Biochemist: An arginine closes the chain of our target, a Sulfobacillus glutamate decarboxylase or perhaps one domain of it, and lies within the site facing our antibody Fv.

The target reads: MWTVVYIAPTKAIAERVQALLEQESFLVTLKIVELDENDRGTIEVQVPEGEAEEATELIAEHLGRLR

The starting Fv reads: VH: EVQLLESGPELVRLGASVKVSCKASGYTFTDDAMYWVKQSHGKSLEWIGYIDPGNDDTSYNQKFKGKATLTVDKSSSTAFMHLNSLTSEDSAVYYCARGKYDGYGLPTLDYWGQGTSVTVSS VL: DIVMTQAAPSVPVTPGESVSISCRSSKSLTTSDKFLFLYWFLQRPGQSPQLLIYRASNRASGVPDRFSGSGSGTAFTLRISKVEAEDVGVYYCMQSLQLPLTFGGGTKLDVK

Predicted structure:
């Protein structure tokens, strides 16, 4: 049961969010919804449903570093 | 209070260049990307591109590659759009808009500048 | 590019009545995870655009609750209940699923 906690505009940003969460022992899946030839688009960052609130808070605390 | 103050109207010659400024205040300039939008007289809106002042990342609508160049000056919290090789089709109102991120990281374009009228004359 | 279509260029309305404004996209703006990449803006006469709705149904700060957004897939609706004189202007939809960002052609709300 995966839940979206962030939607990244590039593959690089999605991977930075993934790395942040995995450092705190979250399970992370990236789901590519749209990407153009320049790796820009819509990439969902997903975690298990039971971890979503905590993951969202961690992302919000580090938002400037993820971009 | 968030404000985006654009530079004043421009009357320019065919083939010339223009630089439109957008001074931001009331928020941390580097937190949100700046979007630029063109509105030709009485017509729909066209996205030109965005620039993220936190990391200087840019993205352009293909229609405006080679036409528009987006830059920022972080020390003055000002975004710039440079248009080159102006033609009559570049006559329009140009808006800057803040891409405030929602809770999922999606841009909202929640505050807009007042618009800069650019008129290209022969 | 995703084409955004607002079929009605204008809609007349009497103050106090309700109205709906339609927007269609050439591609589904709904993900399988139920995210909606659709926005509504109002441009009052002589003013810059103002964000009304993001993610199809979420009102922006300060927007009255008489404005509501709905829809999914390729078809979206902005509803304005009990229209007021200040609601005059042109309403635009926009999508953010795919670059370039694209807007509809606009629907003018003509308040008597």

Structural biologist: Every structure and binding effect here is computed, not measured. H: and L: mark the antibody's heavy and light chains, and target residues have no prefix. Numbering is sequential along each chain. Each mutant is compared with the parent sequence, meaning the best design so far.

Biochemist: H:Tyr101 rests against that terminal Arg67, and L:Ser32 hydrogen-bonds to Lys31. Does H:Tyr101Glu/L:Ser32Asp make a weaker binder?

Structural biologist: No, predicted binding is about unchanged, so the parent sequence stays. The antibody docks differently, with the glutamate only grazing Arg67 and the aspartate near the like-charged Glu22. Neither acid gains a salt bridge, which may explain the lack of benefit.

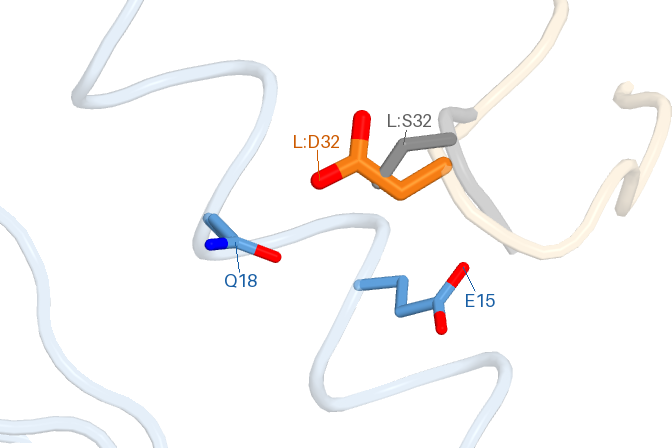
L:Ser32Asp with the old binder overlaid on the new pose, the old side chain gray, the new orange, and target Glu15 and Gln18 blue. In every panel, a dashed line is a polar contact in that particular model; a bond that most other predictions lack is treated as absent in the text.

Biochemist: L:Thr31 touches Val33 and hydrogen-bonds to Glu44. Changing it along with the tyrosine against Arg67 gives H:Tyr101Trp/L:Thr31Ile. Does that raise binding?

Structural biologist: It doesn't; it lowers predicted binding. No reliable pose emerges. Isoleucine lacks a hydroxyl for Glu44, and tryptophan may be too bulky, but either change could be responsible.

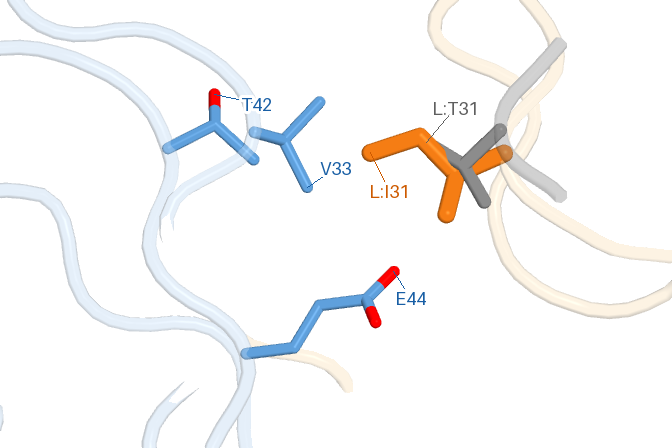
L:Thr31Ile overlaid on the earlier pose, near Val33, Thr42 and Glu44.

Biochemist: H:Tyr104, in CDR-H3, lies against Ile7 and pairs with it backbone to backbone, while L:Ser96 just brushes Thr42. Is binding impaired by H:Tyr104Ile/L:Ser96Thr?

Structural biologist: Yes, it is predicted to be impaired, and the docking is uncertain. Both new residues branch close to the backbone, which might distort their loops.

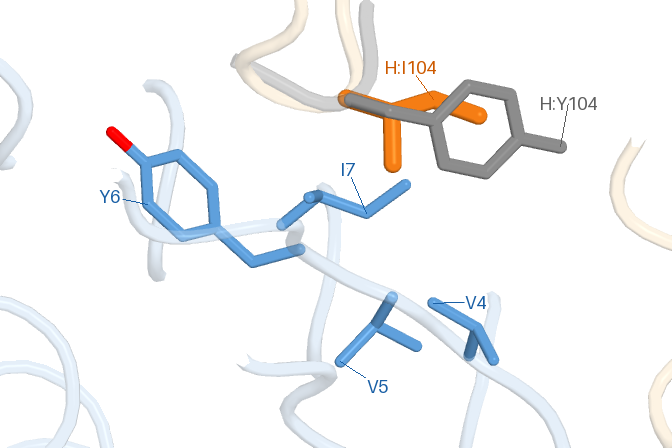
H:Tyr104Ile beside the target strand from Val4 to Ile7.

Biochemist: H:Gly54, in CDR-H2, has no consistent target contact, and H:Gly103 scarcely reaches Val5. Does H:Gly54Leu/H:Gly103Ile compromise binding relative to the parent sequence?

Structural biologist: No, it's a predicted improvement, and both changes carry forward. The leucine meets Arg67, while the isoleucine finds no lasting partner. Arginine's long hydrocarbon stem can support a nonpolar neighbour, a plausible contribution, though the two effects aren't separated.

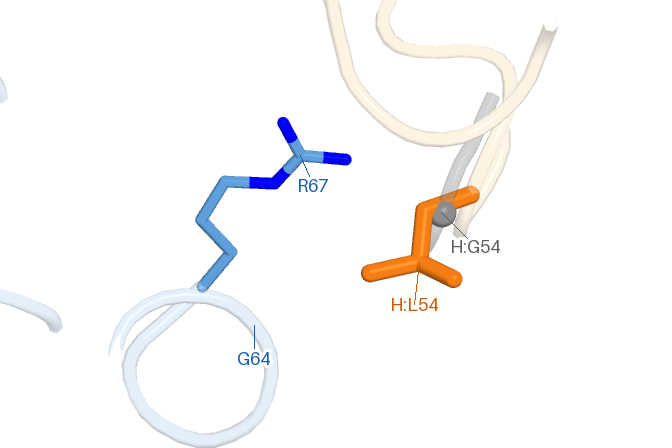
H:Gly54Leu with target Gly64 and Arg67.

Biochemist: Arg67 now has a hydrogen bond with the backbone of H:Asp31 and a salt bridge with H:Asp52. Is the binder improved by H:Asp31Thr/H:Asp52Asn?

Structural biologist: It appears not; computed binding worsens greatly. There is no trustworthy pose to inspect, but removing negative charge around an arginine probably costs electrostatic attraction, including that salt bridge.

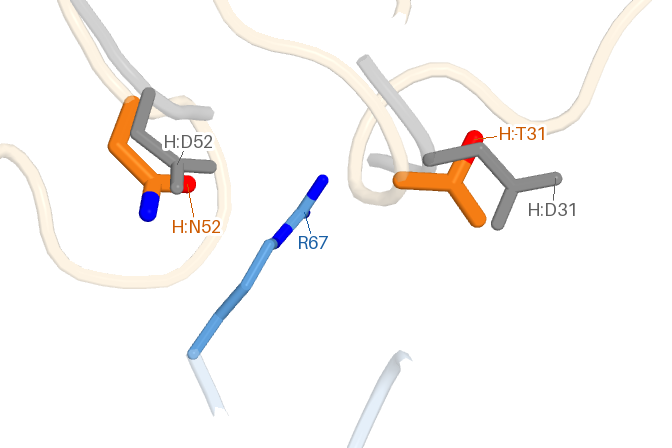
H:Asp31Thr/H:Asp52Asn overlaid on the earlier pose, around Arg67.

Biochemist: L:Ser32 still hydrogen-bonds to Lys31, and L:Leu101 has no regular target partner. Does L:Ser32Asp/L:Leu101His represent an improvement?

Structural biologist: Yes, a predicted improvement, and it becomes the parent sequence. This time the aspartate forms a salt bridge with Lys31. The histidine makes no stable contact, but nearby L:Gln98 now touches and hydrogen-bonds to Glu34. Charge pairing probably helps, although the earlier mutant with this aspartate suggests that its value depends on the surrounding sequence.

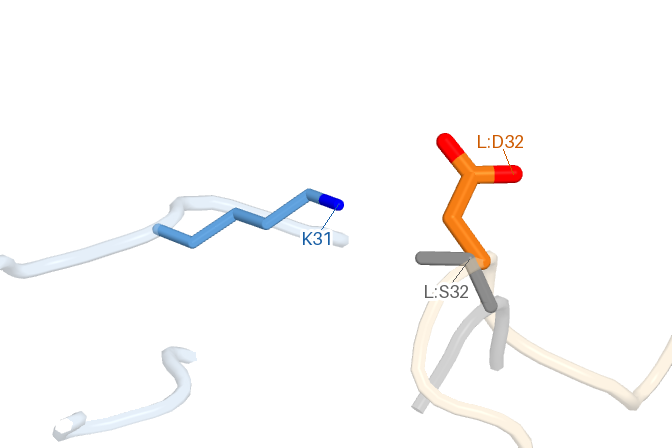
L:Ser32Asp beside target Lys31.

Biochemist: L:Leu97, in CDR-L3, leans on Glu34 and Thr42, and its backbone bonds to Thr42. H:Tyr104 now touches Val5 while pairing with Ile7. Does H:Tyr104His/L:Leu97Asp weaken the binder?

Structural biologist: Yes, it is predicted to be far weaker, with no dependable placement. Aspartate would replace a nonpolar contact with a like charge beside Glu34, though the histidine may also contribute.

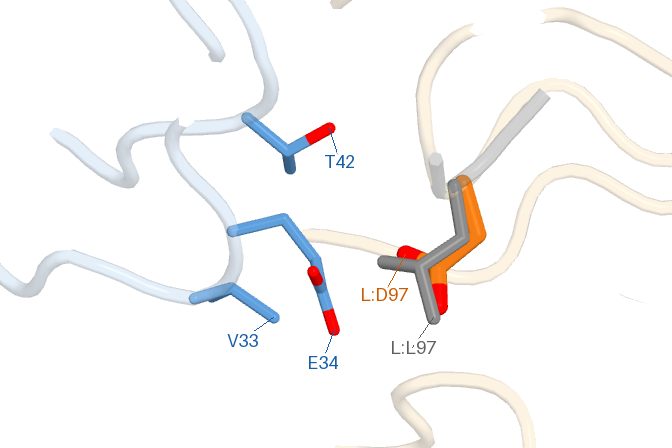
L:Leu97Asp overlaid on the earlier pose, near Val33, Glu34 and Thr42.

Biochemist: L:Phe37 covers Ile7 and Thr42, and H:Tyr104 still lies along Val5 and Ile7. Tell me whether H:Tyr104Asn/L:Phe37Tyr raises binding.

Structural biologist: It doesn't; predicted binding falls steeply, and the pose is unresolved. Both changes bring polarity toward a hydrophobic patch, where burying unpaired polar groups could be costly.

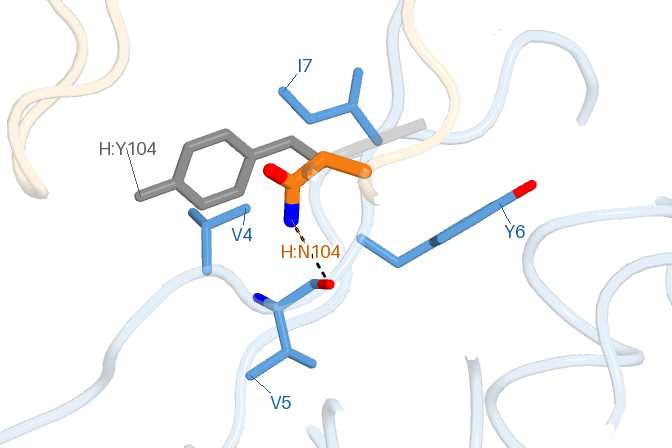
H:Tyr104Asn with Val4, Val5, Tyr6 and Ile7.

Biochemist: L:Phe35 contacts Val4 and Ile7 on the strand that H:Tyr104 pairs with. Is binding impaired by H:Tyr104Leu/L:Phe35Gln?

Structural biologist: No, it's roughly preserved in the prediction, and the parent sequence stands. Leucine touches Val5 and Ile7 and keeps the backbone bond, while glutamine still reaches Val4 and Ile7. Neither position seems to require a ring. Leucine may suit H:104 by being nonpolar without isoleucine's early branch, but every substitution there comes with a second change.

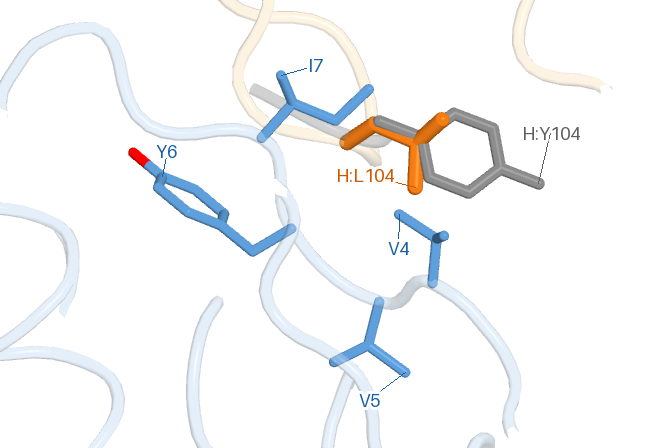
H:Tyr104Leu alongside target residues Val4 through Ile7.

Biochemist: Arg40 hydrogen-bonds to H:Tyr50 and to the backbone of H:Thr58. Does H:Tyr50Ser/H:Thr58Arg compromise binding?

Structural biologist: No, it is predicted to about match the parent sequence, which is retained. Serine loses the Arg40 bond, and L:Gln98 no longer rests against Glu34, but the new arginine keeps the backbone bond. The tyrosine's bond therefore looks dispensable here.

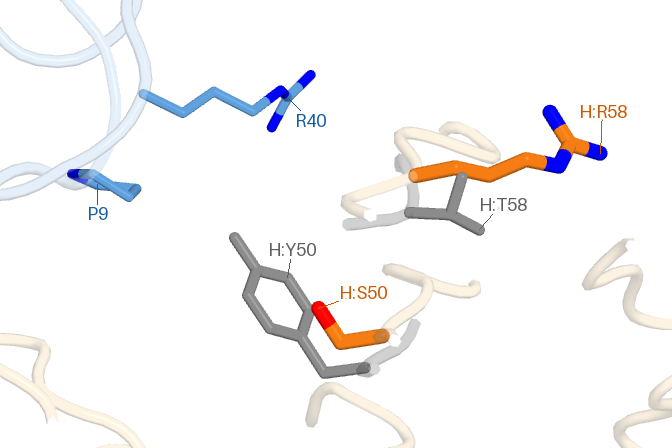
H:Tyr50Ser/H:Thr58Arg near Pro9 and Arg40.

Biochemist: H:Leu54 now nestles against Gly64 and Arg67, and L:Asp32 pairs with Lys31. Is the binder improved by H:Leu54Ser/L:Asp32Ser?

Structural biologist: It appears not; modelled binding worsens. H:Ser54 has no lasting contact, L:Ser32 offers Lys31 only a hydrogen bond, and the bridge from H:Asp52 to Arg67 disappears. Perhaps the leucine holds Arg67 in place for that bridge, though either change could account for the decline.

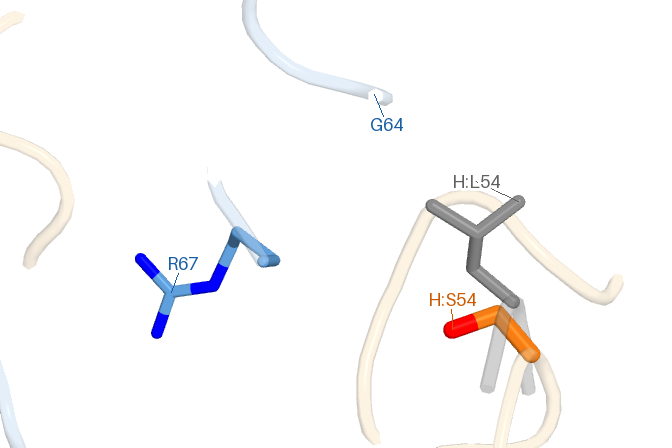
H:Leu54Ser with target Gly64 and Arg67.

Biochemist: H:Ile103 only skims Val5, whereas L:Leu97 sits against Glu34 and Thr42. Does H:Ile103Val/L:Leu97Ser represent an improvement?

Structural biologist: No, a large predicted regression. Valine still skims Val5, and serine keeps the backbone bond to Thr42 but loses the side-chain packing. The links from H:Tyr50 to Arg40 and L:Asp33 to Lys31 also go, as does that aspartate's close approach to Glu44. Both mutants lacking L:Leu97 fare badly, suggesting that its bulk helps seat the antibody.

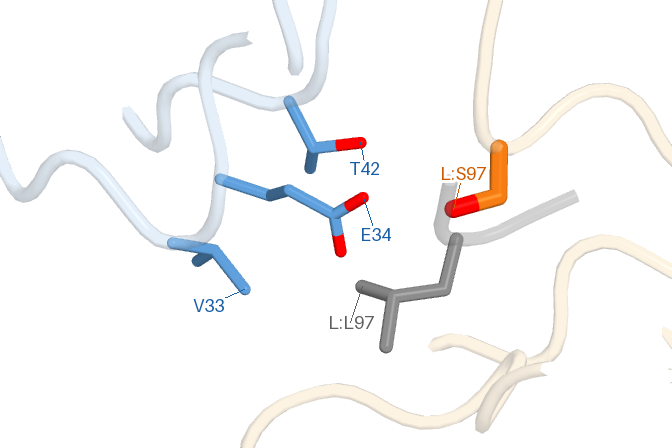
L:Leu97Ser near Val33, Glu34 and Thr42.

Biochemist: L:Asp33 touches Val4, bridges to Lys31 and hydrogen-bonds to Gln46, while lying against the like-charged Glu44. H:Ser59 contacts Arg40. Is binding impaired by H:Ser59Leu/L:Asp33Asn?

Structural biologist: Yes, predicted binding is impaired. Asparagine keeps Val4 and hydrogen-bonds to Glu44, but gives up Lys31 and Gln46. Leucine still meets Arg40, though H:Tyr50 loses its bond there. The lost interactions may outweigh any relief from repulsion.

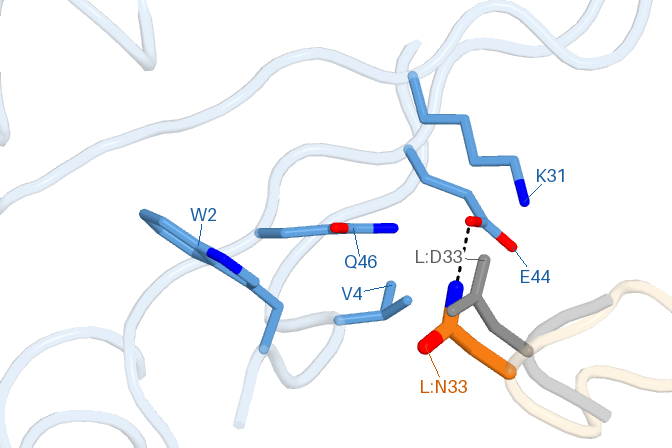
L:Asp33Asn among Trp2, Val4, Lys31, Glu44 and Gln46.

Biochemist: L:Phe35 lies over Val4 and Ile7, and L:Ala56, in CDR-L2, has no persistent target contact. Does L:Phe35Ile/L:Ala56Gly compromise binding?

Structural biologist: No, it's a computed improvement, and both changes are kept. Isoleucine contacts Ile7, H:Tyr104 now reaches Val4, and the glycine gains no partner. The smaller side chain may make room for the tyrosine, though an indirect effect of glycine is also possible.

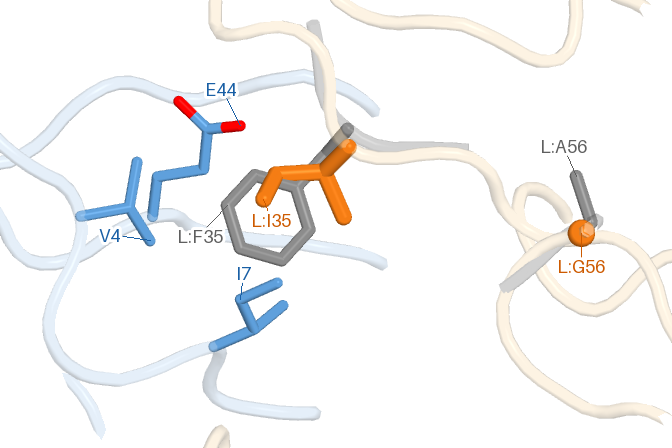
L:Phe35Ile/L:Ala56Gly with Val4, Ile7 and Glu44.

Biochemist: H:Thr30 bonds to Arg67 through its backbone, and H:Leu106 touches Ile7. Is the binder improved by H:Thr30Trp/H:Leu106Phe?

Structural biologist: It appears not; predicted binding is far worse. Tryptophan keeps the backbone bond and phenylalanine still touches Ile7, so the contacts don't explain the loss.

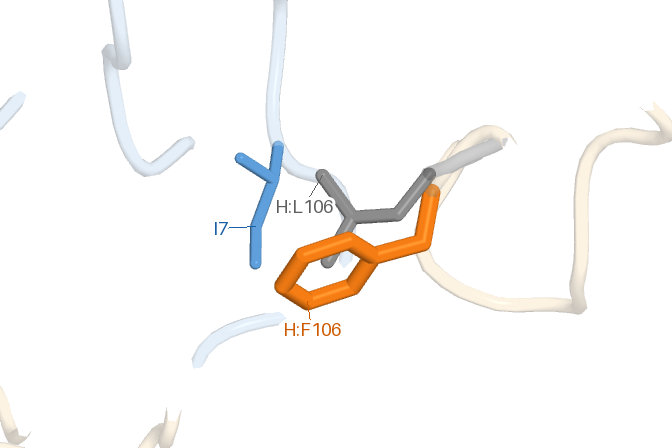
H:Leu106Phe beside target Ile7.

Biochemist: Which design is best overall?

Structural biologist: The one carrying H:Gly54Leu/H:Gly103Ile/L:Ser32Asp/L:Phe35Ile/L:Ala56Gly/L:Leu101His. It is predicted to bind far better than the start, with a confidently modelled interface.

Its sequence is: VH: EVQLLESGPELVRLGASVKVSCKASGYTFTDDAMYWVKQSHGKSLEWIGYIDPLNDDTSYNQKFKGKATLTVDKSSSTAFMHLNSLTSEDSAVYYCARGKYDIYGLPTLDYWGQGTSVTVSS VL: DIVMTQAAPSVPVTPGESVSISCRSSKSLTTDDKILFLYWFLQRPGQSPQLLIYRGSNRASGVPDRFSGSGSGTAFTLRISKVEAEDVGVYYCMQSLQLPHTFGGGTKLDVK

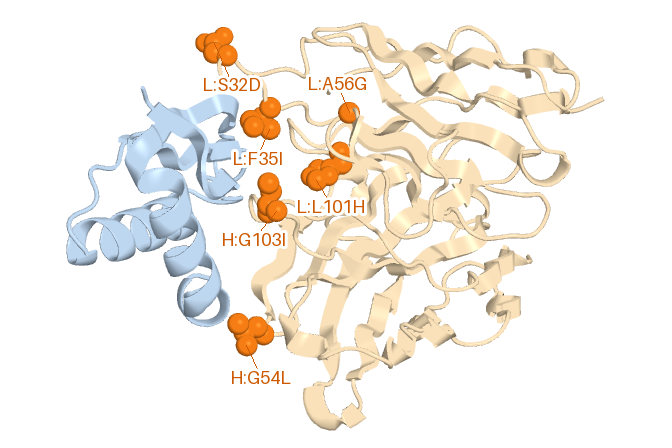
The final complex, with the target pale blue, the binder pale orange and side chains that differ from the start as orange spheres.

Biochemist: What does this target want from a binder?

Structural biologist: The predictions favor a nonpolar centre flanked by complementary charges, although paired changes leave each residue's role an inference. Ile7 is covered by H:Tyr104, H:Leu106, L:Ile35 and L:Phe37, with backbone pairing at H:104, while L:Leu97 supplies bulk against Glu34 and Thr42. The target's basic residues each meet acids: Arg67 has H:Asp52, with nonpolar H:Leu54 alongside, Lys31 has L:Asp32 and L:Asp33, and Arg40 has H:Asp57, which no mutant tests.

The predictions disfavor neutralizing the acids around Arg67 or Lys31, putting a small polar or acidic residue at L:97, and enlarging H:30 and H:106 together. They allow some latitude at H:50, H:58 and L:35, and favor tyrosine or leucine at H:104.